The target is a DUF2857 domain-containing protein from Burkholderiales, possibly just one domain of it. Its site combines helical residues, including a charged patch and the rings of histidine and phenylalanine, with neighboring loops. The binder is an 86-residue minibinder that meets this site with its first helix, fourth strand and the loop between them.

Target sequence: MNKIPIQCPVLRRMLLAHIIEQIDGGHMDSLLRAGYSPEFLDDLRYRTTRDITNLANSPQEMWFSLSEQVISKGLHLLDMRREHAKLREYFVIHGASRRMVCAYFKLSHEEYRDLRAQLRPGGEPGGRTALPPVAVRDAIHRAWFDIQQSMSEQPCRDRIYALHQQFPELRISVLQQTIVEFAEDDELGLEIKPTTPPLQG

Starting binder sequence: HDRRVFRVTATDADGNTLTVTVRRDGRRWEIEFPPDSGLNISVARFKRPRGYDTTDEAFIERGLEHHLWLEGRATAVVTRIEDLSR

A model of the two together, with the target as the first chain:
Amino acid sequence: MNKIPIQCPVLRRMLLAHIIEQIDGGHMDSLLRAGYSPEFLDDLRYRTTRDITNLANSPQEMWFSLSEQVISKGLHLLDMRREHAKLREYFVIHGASRRMVCAYFKLSHEEYRDLRAQLRPGGEPGGRTALPPVAVRDAIHRAWFDIQQSMSEQPCRDRIYALHQQFPELRISVLQQTIVEFAEDDELGLEIKPTTPPLQG
Amino acid sequence: HDRRVFRVTATDADGNTLTVTVRRDGRRWEIEFPPDSGLNISVARFKRPRGYDTTDEAFIERGLEHHLWLEGRATAVVTRIEDLSR
């Protein structure tokens, strides 16, 4: 595990002040578990601000450590949240059905309604969307077959996203209607899913 | 509710034929494939979209040819549709 030297006196002072705040705030247990003696902590706690400032300005060997594993995991979770939110917005903007959005992104009907109002202001008329010509529907079927083969290990929503990238002028709901034209709806994973890890999909 | 039954024949480029039974119950459709067909599927079920402006015969043709294409029978086309409901 790497120790990173603290060479900035301002940062040294902030660290010392933080430690004193932990002691005064009743969070001393973690410091004791780290191996600091109660006598040292008590002595530090009662130092004047001037003493702490002078210590921080002196050439003292102070270090900090970062857990690469913890930070990398945190960054990964932030990336996953961002990707999830972007994909959710994409499906709503490009006219995915309520059933699909709620199932894929675990939204209630109320949450979907609010999100749709935010992303599609003015509301679309509730009119029926015309199906594309047969030649376009056949192209959609061929593309979907290829996606099912090449992306078989990926979640259904990622496969629908890939399909929409090939037919960006069509609403996702139109792609859904075309896919199920000669199949049952459950082939799209549109049942309300349990909180199963994505590695199953 | 209008129920219909069809006997449908598809023919491939080599002249081989396949005859299936197609059943309609409202918007629900079912194709029953014979067990000796050599296909990996025995039945196909699907639902005609609302507002789909085509005849039953055109929908059958597309549906059967689609499933035969999925099964590797890309040259197969519908050559006969017989309405058994009459």

Every structure here, and every gain, loss or tie, is a computational estimate rather than a measurement. Each variant is made from, and compared with, the best design so far, called the reference. Mutations always refer to the binder.

## Variant 1

What happens with Y52D in the binder's loop and G63A in its helix?

Result: Predicted binding is greatly improved, and this variant becomes the reference. Y52 packs against target L131, R137 and E181 and hydrogen-bonds to the latter two. D52 instead forms a salt bridge with R137, though it lies near the like-charged E181. Where G63 only grazes target F182, alanine's methyl group packs against the ring. Either mutation could help, but their contributions cannot be separated.

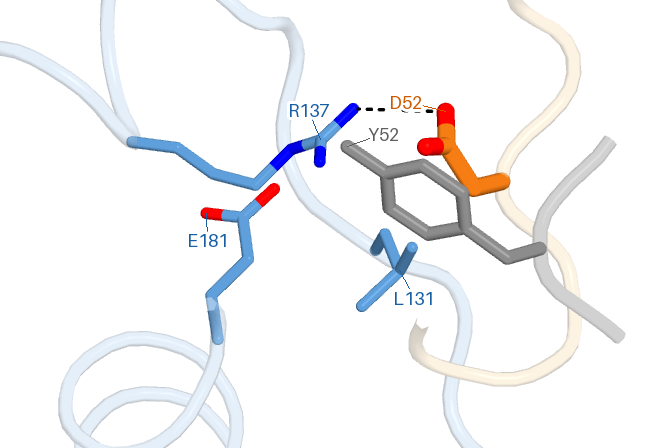
Y52D beside target L131, R137 and E181, with the old side chain gray, the new one orange and target residues blue. The close-ups each come from a single predicted structure, whose polar contacts are dashed; the discussion ignores those that don't recur across predictions.

## Variant 2

How does L70Y, in the helix, affect the interface?

Result: The mutation is computed to be favorable and is carried forward. Both leucine and tyrosine pack against target F145, so the gain may come from pairing aromatic rings. It comes even though binder F46 loses contact with target A183.

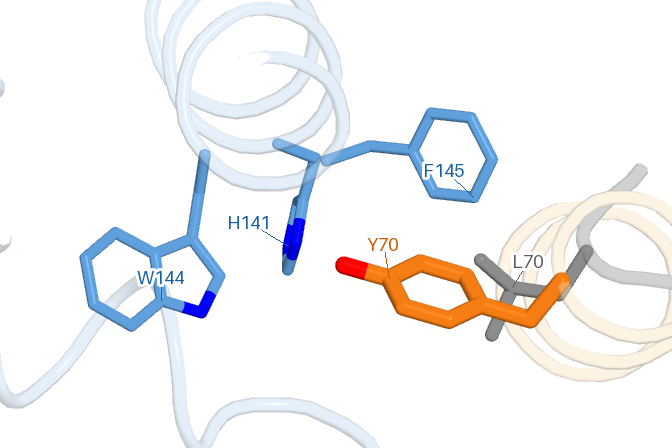
L70Y with target H141, W144 and F145.

## Variant 3

What follows from R62K in the helix?

Result: Predicted binding is greatly reduced. R62 packs against target V134 and F182 and, despite the positive R137 nearby, forms salt bridges with D138 and E181. With lysine, no reliable binding arrangement emerges. Positive charge alone seems insufficient, perhaps because arginine's broad, flat guanidinium group is better at spanning both acids.

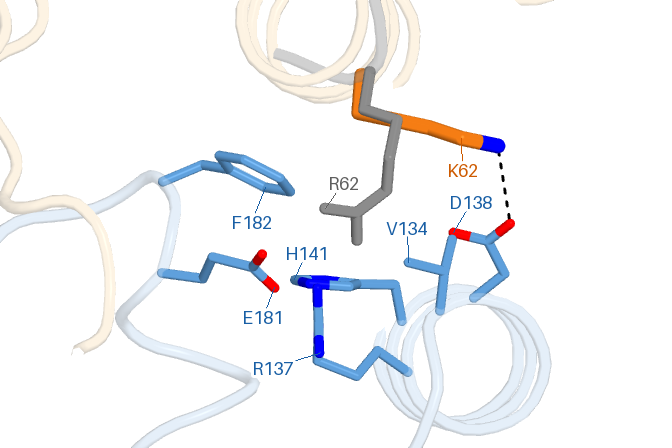
R62K among target V134, R137, D138, H141, E181 and F182.

## Variant 4

How does the binder fare with D52R in the loop and H66L in the helix?

Result: The pair is computed to be strongly unfavorable. R52 trades the salt bridge to target R137 for one to E181 and hydrogen-bonds to the backbone of Q177. L66, like histidine, touches target H141 and F182.

The binder also shifts. Its K47 gains a backbone hydrogen bond to target A183, its P49 leaves L131 and picks up V180, and its H67 loses both packing and a hydrogen bond with F182. This rearrangement may be costly, but neither mutation can be singled out.

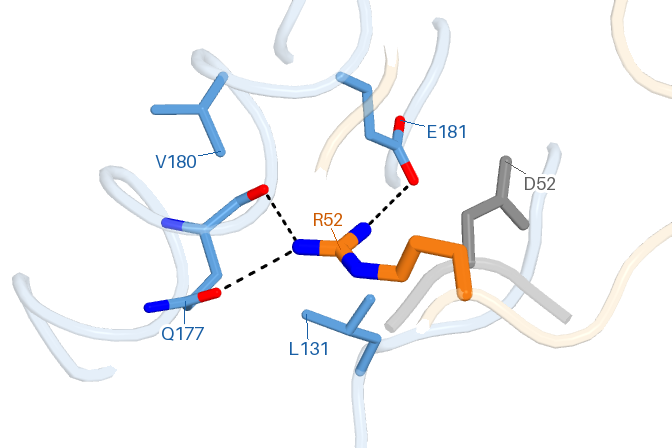
D52R near target L131, Q177, V180 and E181, with the old binder laid onto the new pose.

## Variant 5

What does R62Q do to the helix's contact with the target?

Result: Predicted binding falls sharply, and the binder can no longer be placed reliably. Glutamine can donate hydrogen bonds, but it is shorter than arginine and neutral, so it cannot reproduce the salt bridges to target D138 and E181.

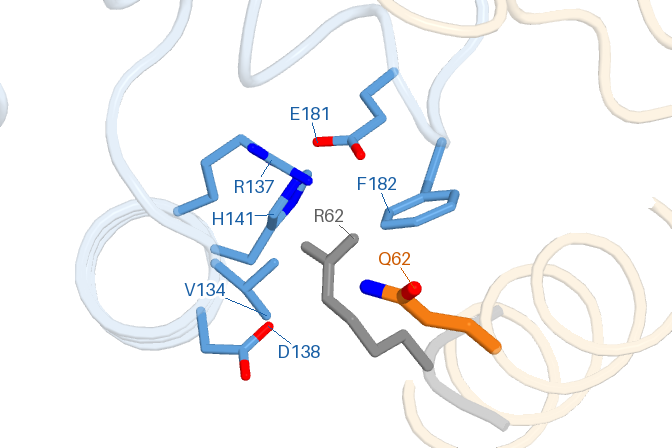
R62Q with target V134, R137, D138, H141, E181 and F182.

## Variant 6

What is the effect of H66F in the helix?

Result: This swap is computed to be highly unfavorable. Phenylalanine keeps histidine's contacts with target H141 and F182, and binder F46 and F59 gain packing against target E181. The contacts do not explain the loss, though histidine's smaller, polar ring may fit better here.

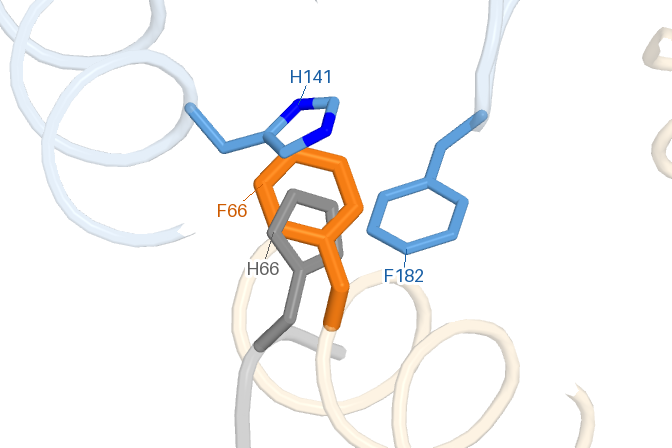
H66F beside target H141 and F182.

## Variant 7

How does the loop respond to P49F?

Result: Predicted binding is much reduced. P49 rests against target L131 and E181, whereas phenylalanine touches L131 and Q177. The binder shifts, and its F46 gains contact with E181. Proline restricts the backbone, so replacing it with a bulky aromatic residue may disturb a loop shape that suits the site.

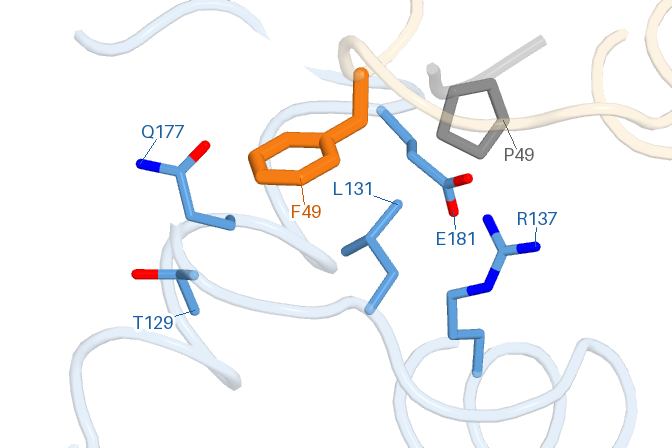
P49F near target T129, L131, R137, Q177 and E181.

## Variant 8

What happens when R62H and A63E are combined in the helix?

Result: Together they are computed to be strongly unfavorable, leaving no dependable model of the complex. Histidine is short and mostly neutral, a poor substitute for arginine at target D138 and E181. Glutamate puts a charge where A63 packs against target F182. Either change could account for the loss.

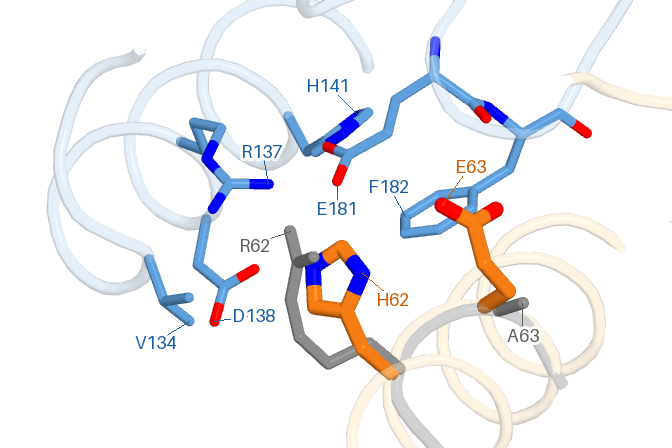
R62H and A63E with target V134, R137, D138, H141, E181 and F182, the variant laid onto the earlier pose.

## Variant 9

What does F46V, in the fourth strand, do?

Result: There is a large reduction in predicted binding. Valine still touches target F182, and binder K47 gains a backbone hydrogen bond to target E181. Valine suits strands, but it probably covers less of F182 than phenylalanine's ring does.

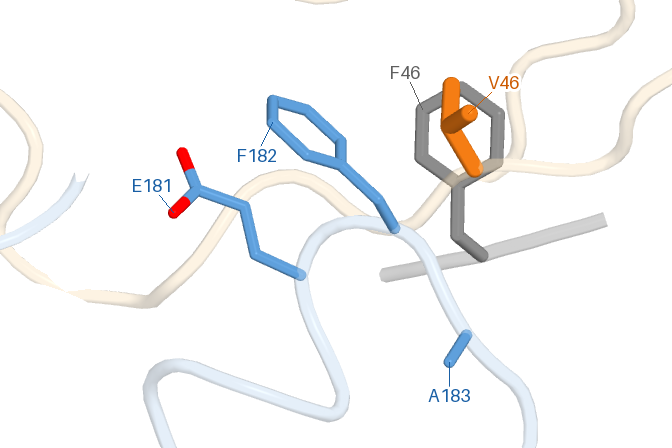
F46V beside target E181, F182 and A183.

## Variant 10

How does R62L in the helix compare with the reference?

Result: Leucine is computed to be very unfavorable, and the binder's position becomes uncertain. It could in principle pack against target V134 and F182, as arginine does, but offers nothing to D138 or E181. Hydrophobic contact alone appears inadequate here.

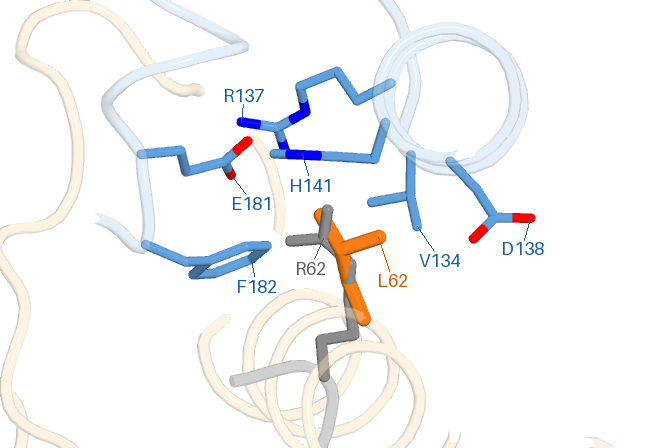
R62L among target V134, R137, D138, H141, E181 and F182.

## Variant 11

What comes of W69R and Y70I, neighbors in the helix?

Result: Predicted binding is essentially unchanged, so the reference stays. W69 packs against target H141, R142 and F145, while R69 only brushes F145. I70 retains tyrosine's contact with F145, and binder F46 regains target A183. Tryptophan's broad contact may be dispensable, although the mutations could also offset each other.

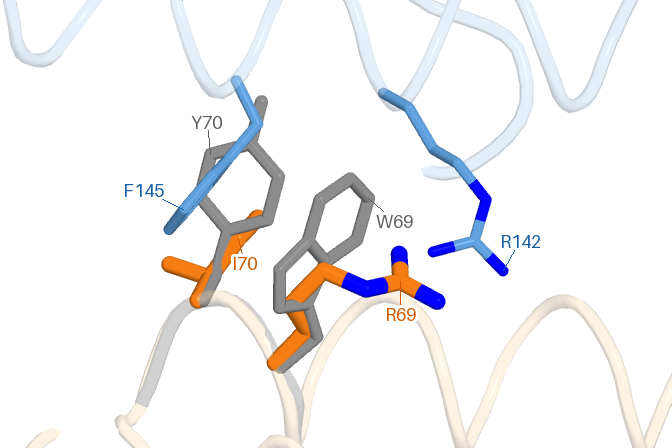
W69R and Y70I near target R142 and F145, with the old binder laid onto the new pose.

## Variant 12

What is the outcome of pairing F59S with R62K in the helix?

Result: Predicted binding is greatly reduced, with no trustworthy arrangement of the partners. Serine removes a ring that packs against target F182, and lysine replaces the arginine bridging D138 and E181. Since R62K alone causes a large loss, this variant says little about F59.

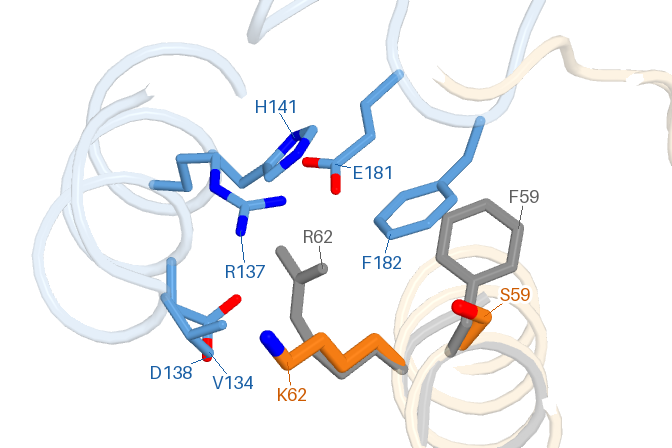
F59S and R62K with target V134, R137, D138, H141, E181 and F182, the variant laid onto the earlier pose.

## Variant 13

What difference does D52E make in the loop?

Result: The mutation is computed to be unfavorable. Glutamate keeps the salt bridge to target R137 and no longer sits close to E181, so the contacts do not explain the decline. Its extra length and flexibility may make the bridge more costly to hold in place.

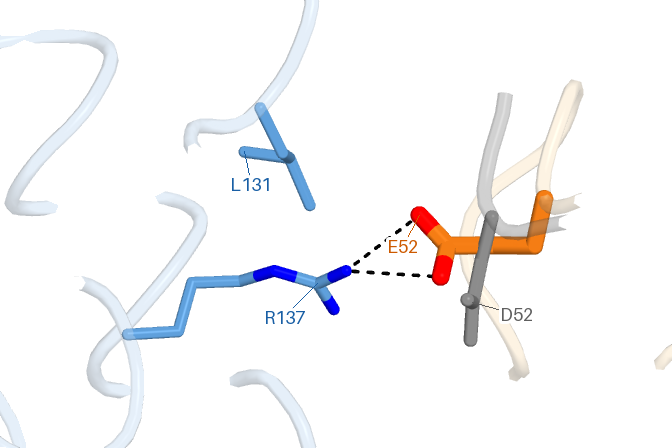
D52E beside target L131 and R137.

## Variant 14

How do P49A in the loop and R62Q in the helix act together?

Result: Predicted binding drops steeply, and the complex cannot be modelled with confidence. Alanine removes the proline ring that meets target L131 and E181, while glutamine cannot form arginine's salt bridges. R62Q is already very costly alone, so the effect of P49A remains unknown.

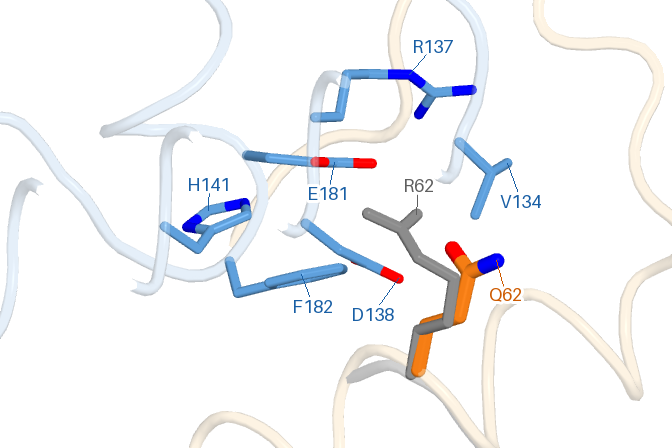
R62Q with target V134, R137, D138, H141, E181 and F182, the variant laid onto the earlier pose.

## Variant 15

What happens with W69L in the helix?

Result: Predicted binding is improved, making this the new reference. Of tryptophan's target partners, H141, R142 and F145, leucine keeps only F145, and binder H66 also lets go of H141. Elsewhere, binder R45 gains a backbone hydrogen bond to target E184, F46 regains A183, and T54 packs against V134. The smaller side chain may let the strand and loop settle more snugly.

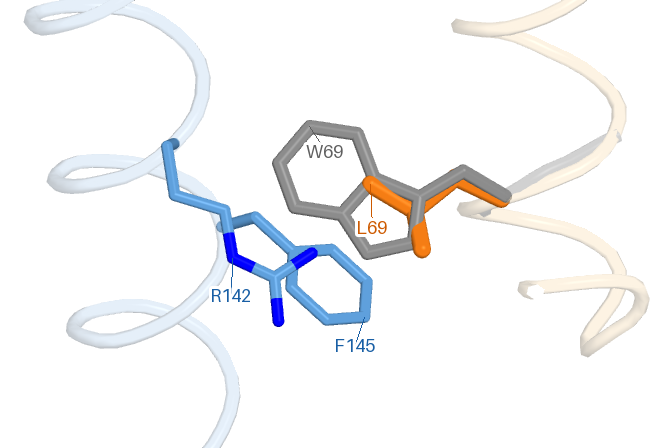
W69L near target R142 and F145, with the old binder laid onto the new pose.

## Variant 16

What is the effect of E30R in the third strand?

Result: The mutation is computed to be roughly neutral and is not kept. Neither glutamate nor arginine makes lasting contact with the target, which probably explains why reversing the charge matters so little.

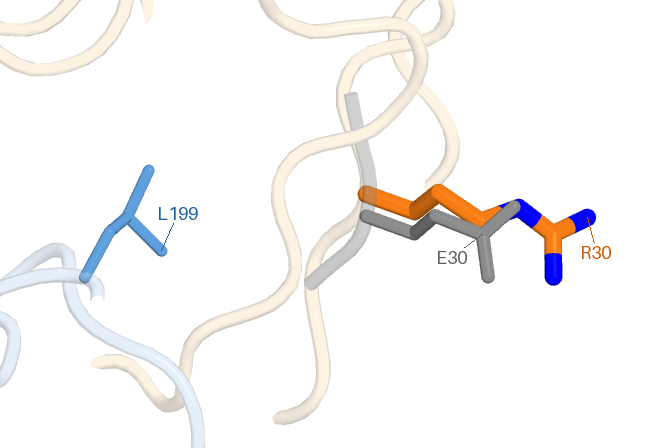
E30R with target L199.

## What the predictions favor

The best design is variant 15, carrying Y52D, G63A, W69L and L70Y. Its interface is modelled with confidence, and its predicted binding is greatly improved over the start.

Final binder sequence: HDRRVFRVTATDADGNTLTVTVRRDGRRWEIEFPPDSGLNISVARFKRPRGDDTTDEAFIERALEHHLLYEGRATAVVTRIEDLSR

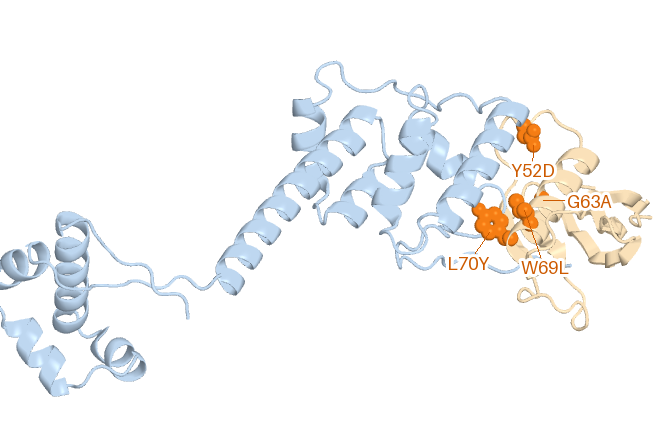
The final complex, with the target pale blue, the binder pale orange and side chains that differ from the start as orange spheres.

The predictions most clearly favor arginine at binder position 62, bridging target D138 and E181. Lysine, glutamine and leucine each fare far worse, as does histidine paired with A63E.

Target F182 is the center of packing, surrounded by binder F46, F59, R62, A63, H66 and H67, the last also hydrogen-bonding to its backbone. The predictions favor an aromatic ring over valine at 46 and histidine over phenylalanine at 66. F59, A63 and H67 are never tested individually.

In the binder's loop, they favor proline over phenylalanine at 49, and a short acid at 52 facing target R137. Glutamate there does worse, and arginine does far worse alongside H66L.

Against target F145, they favor leucine over tryptophan at binder position 69 and tyrosine over leucine at 70. Overall, avoid replacing R62, shrinking F46 or adding bulk at 49 or 66, and do not assume that touching more target residues improves predicted binding.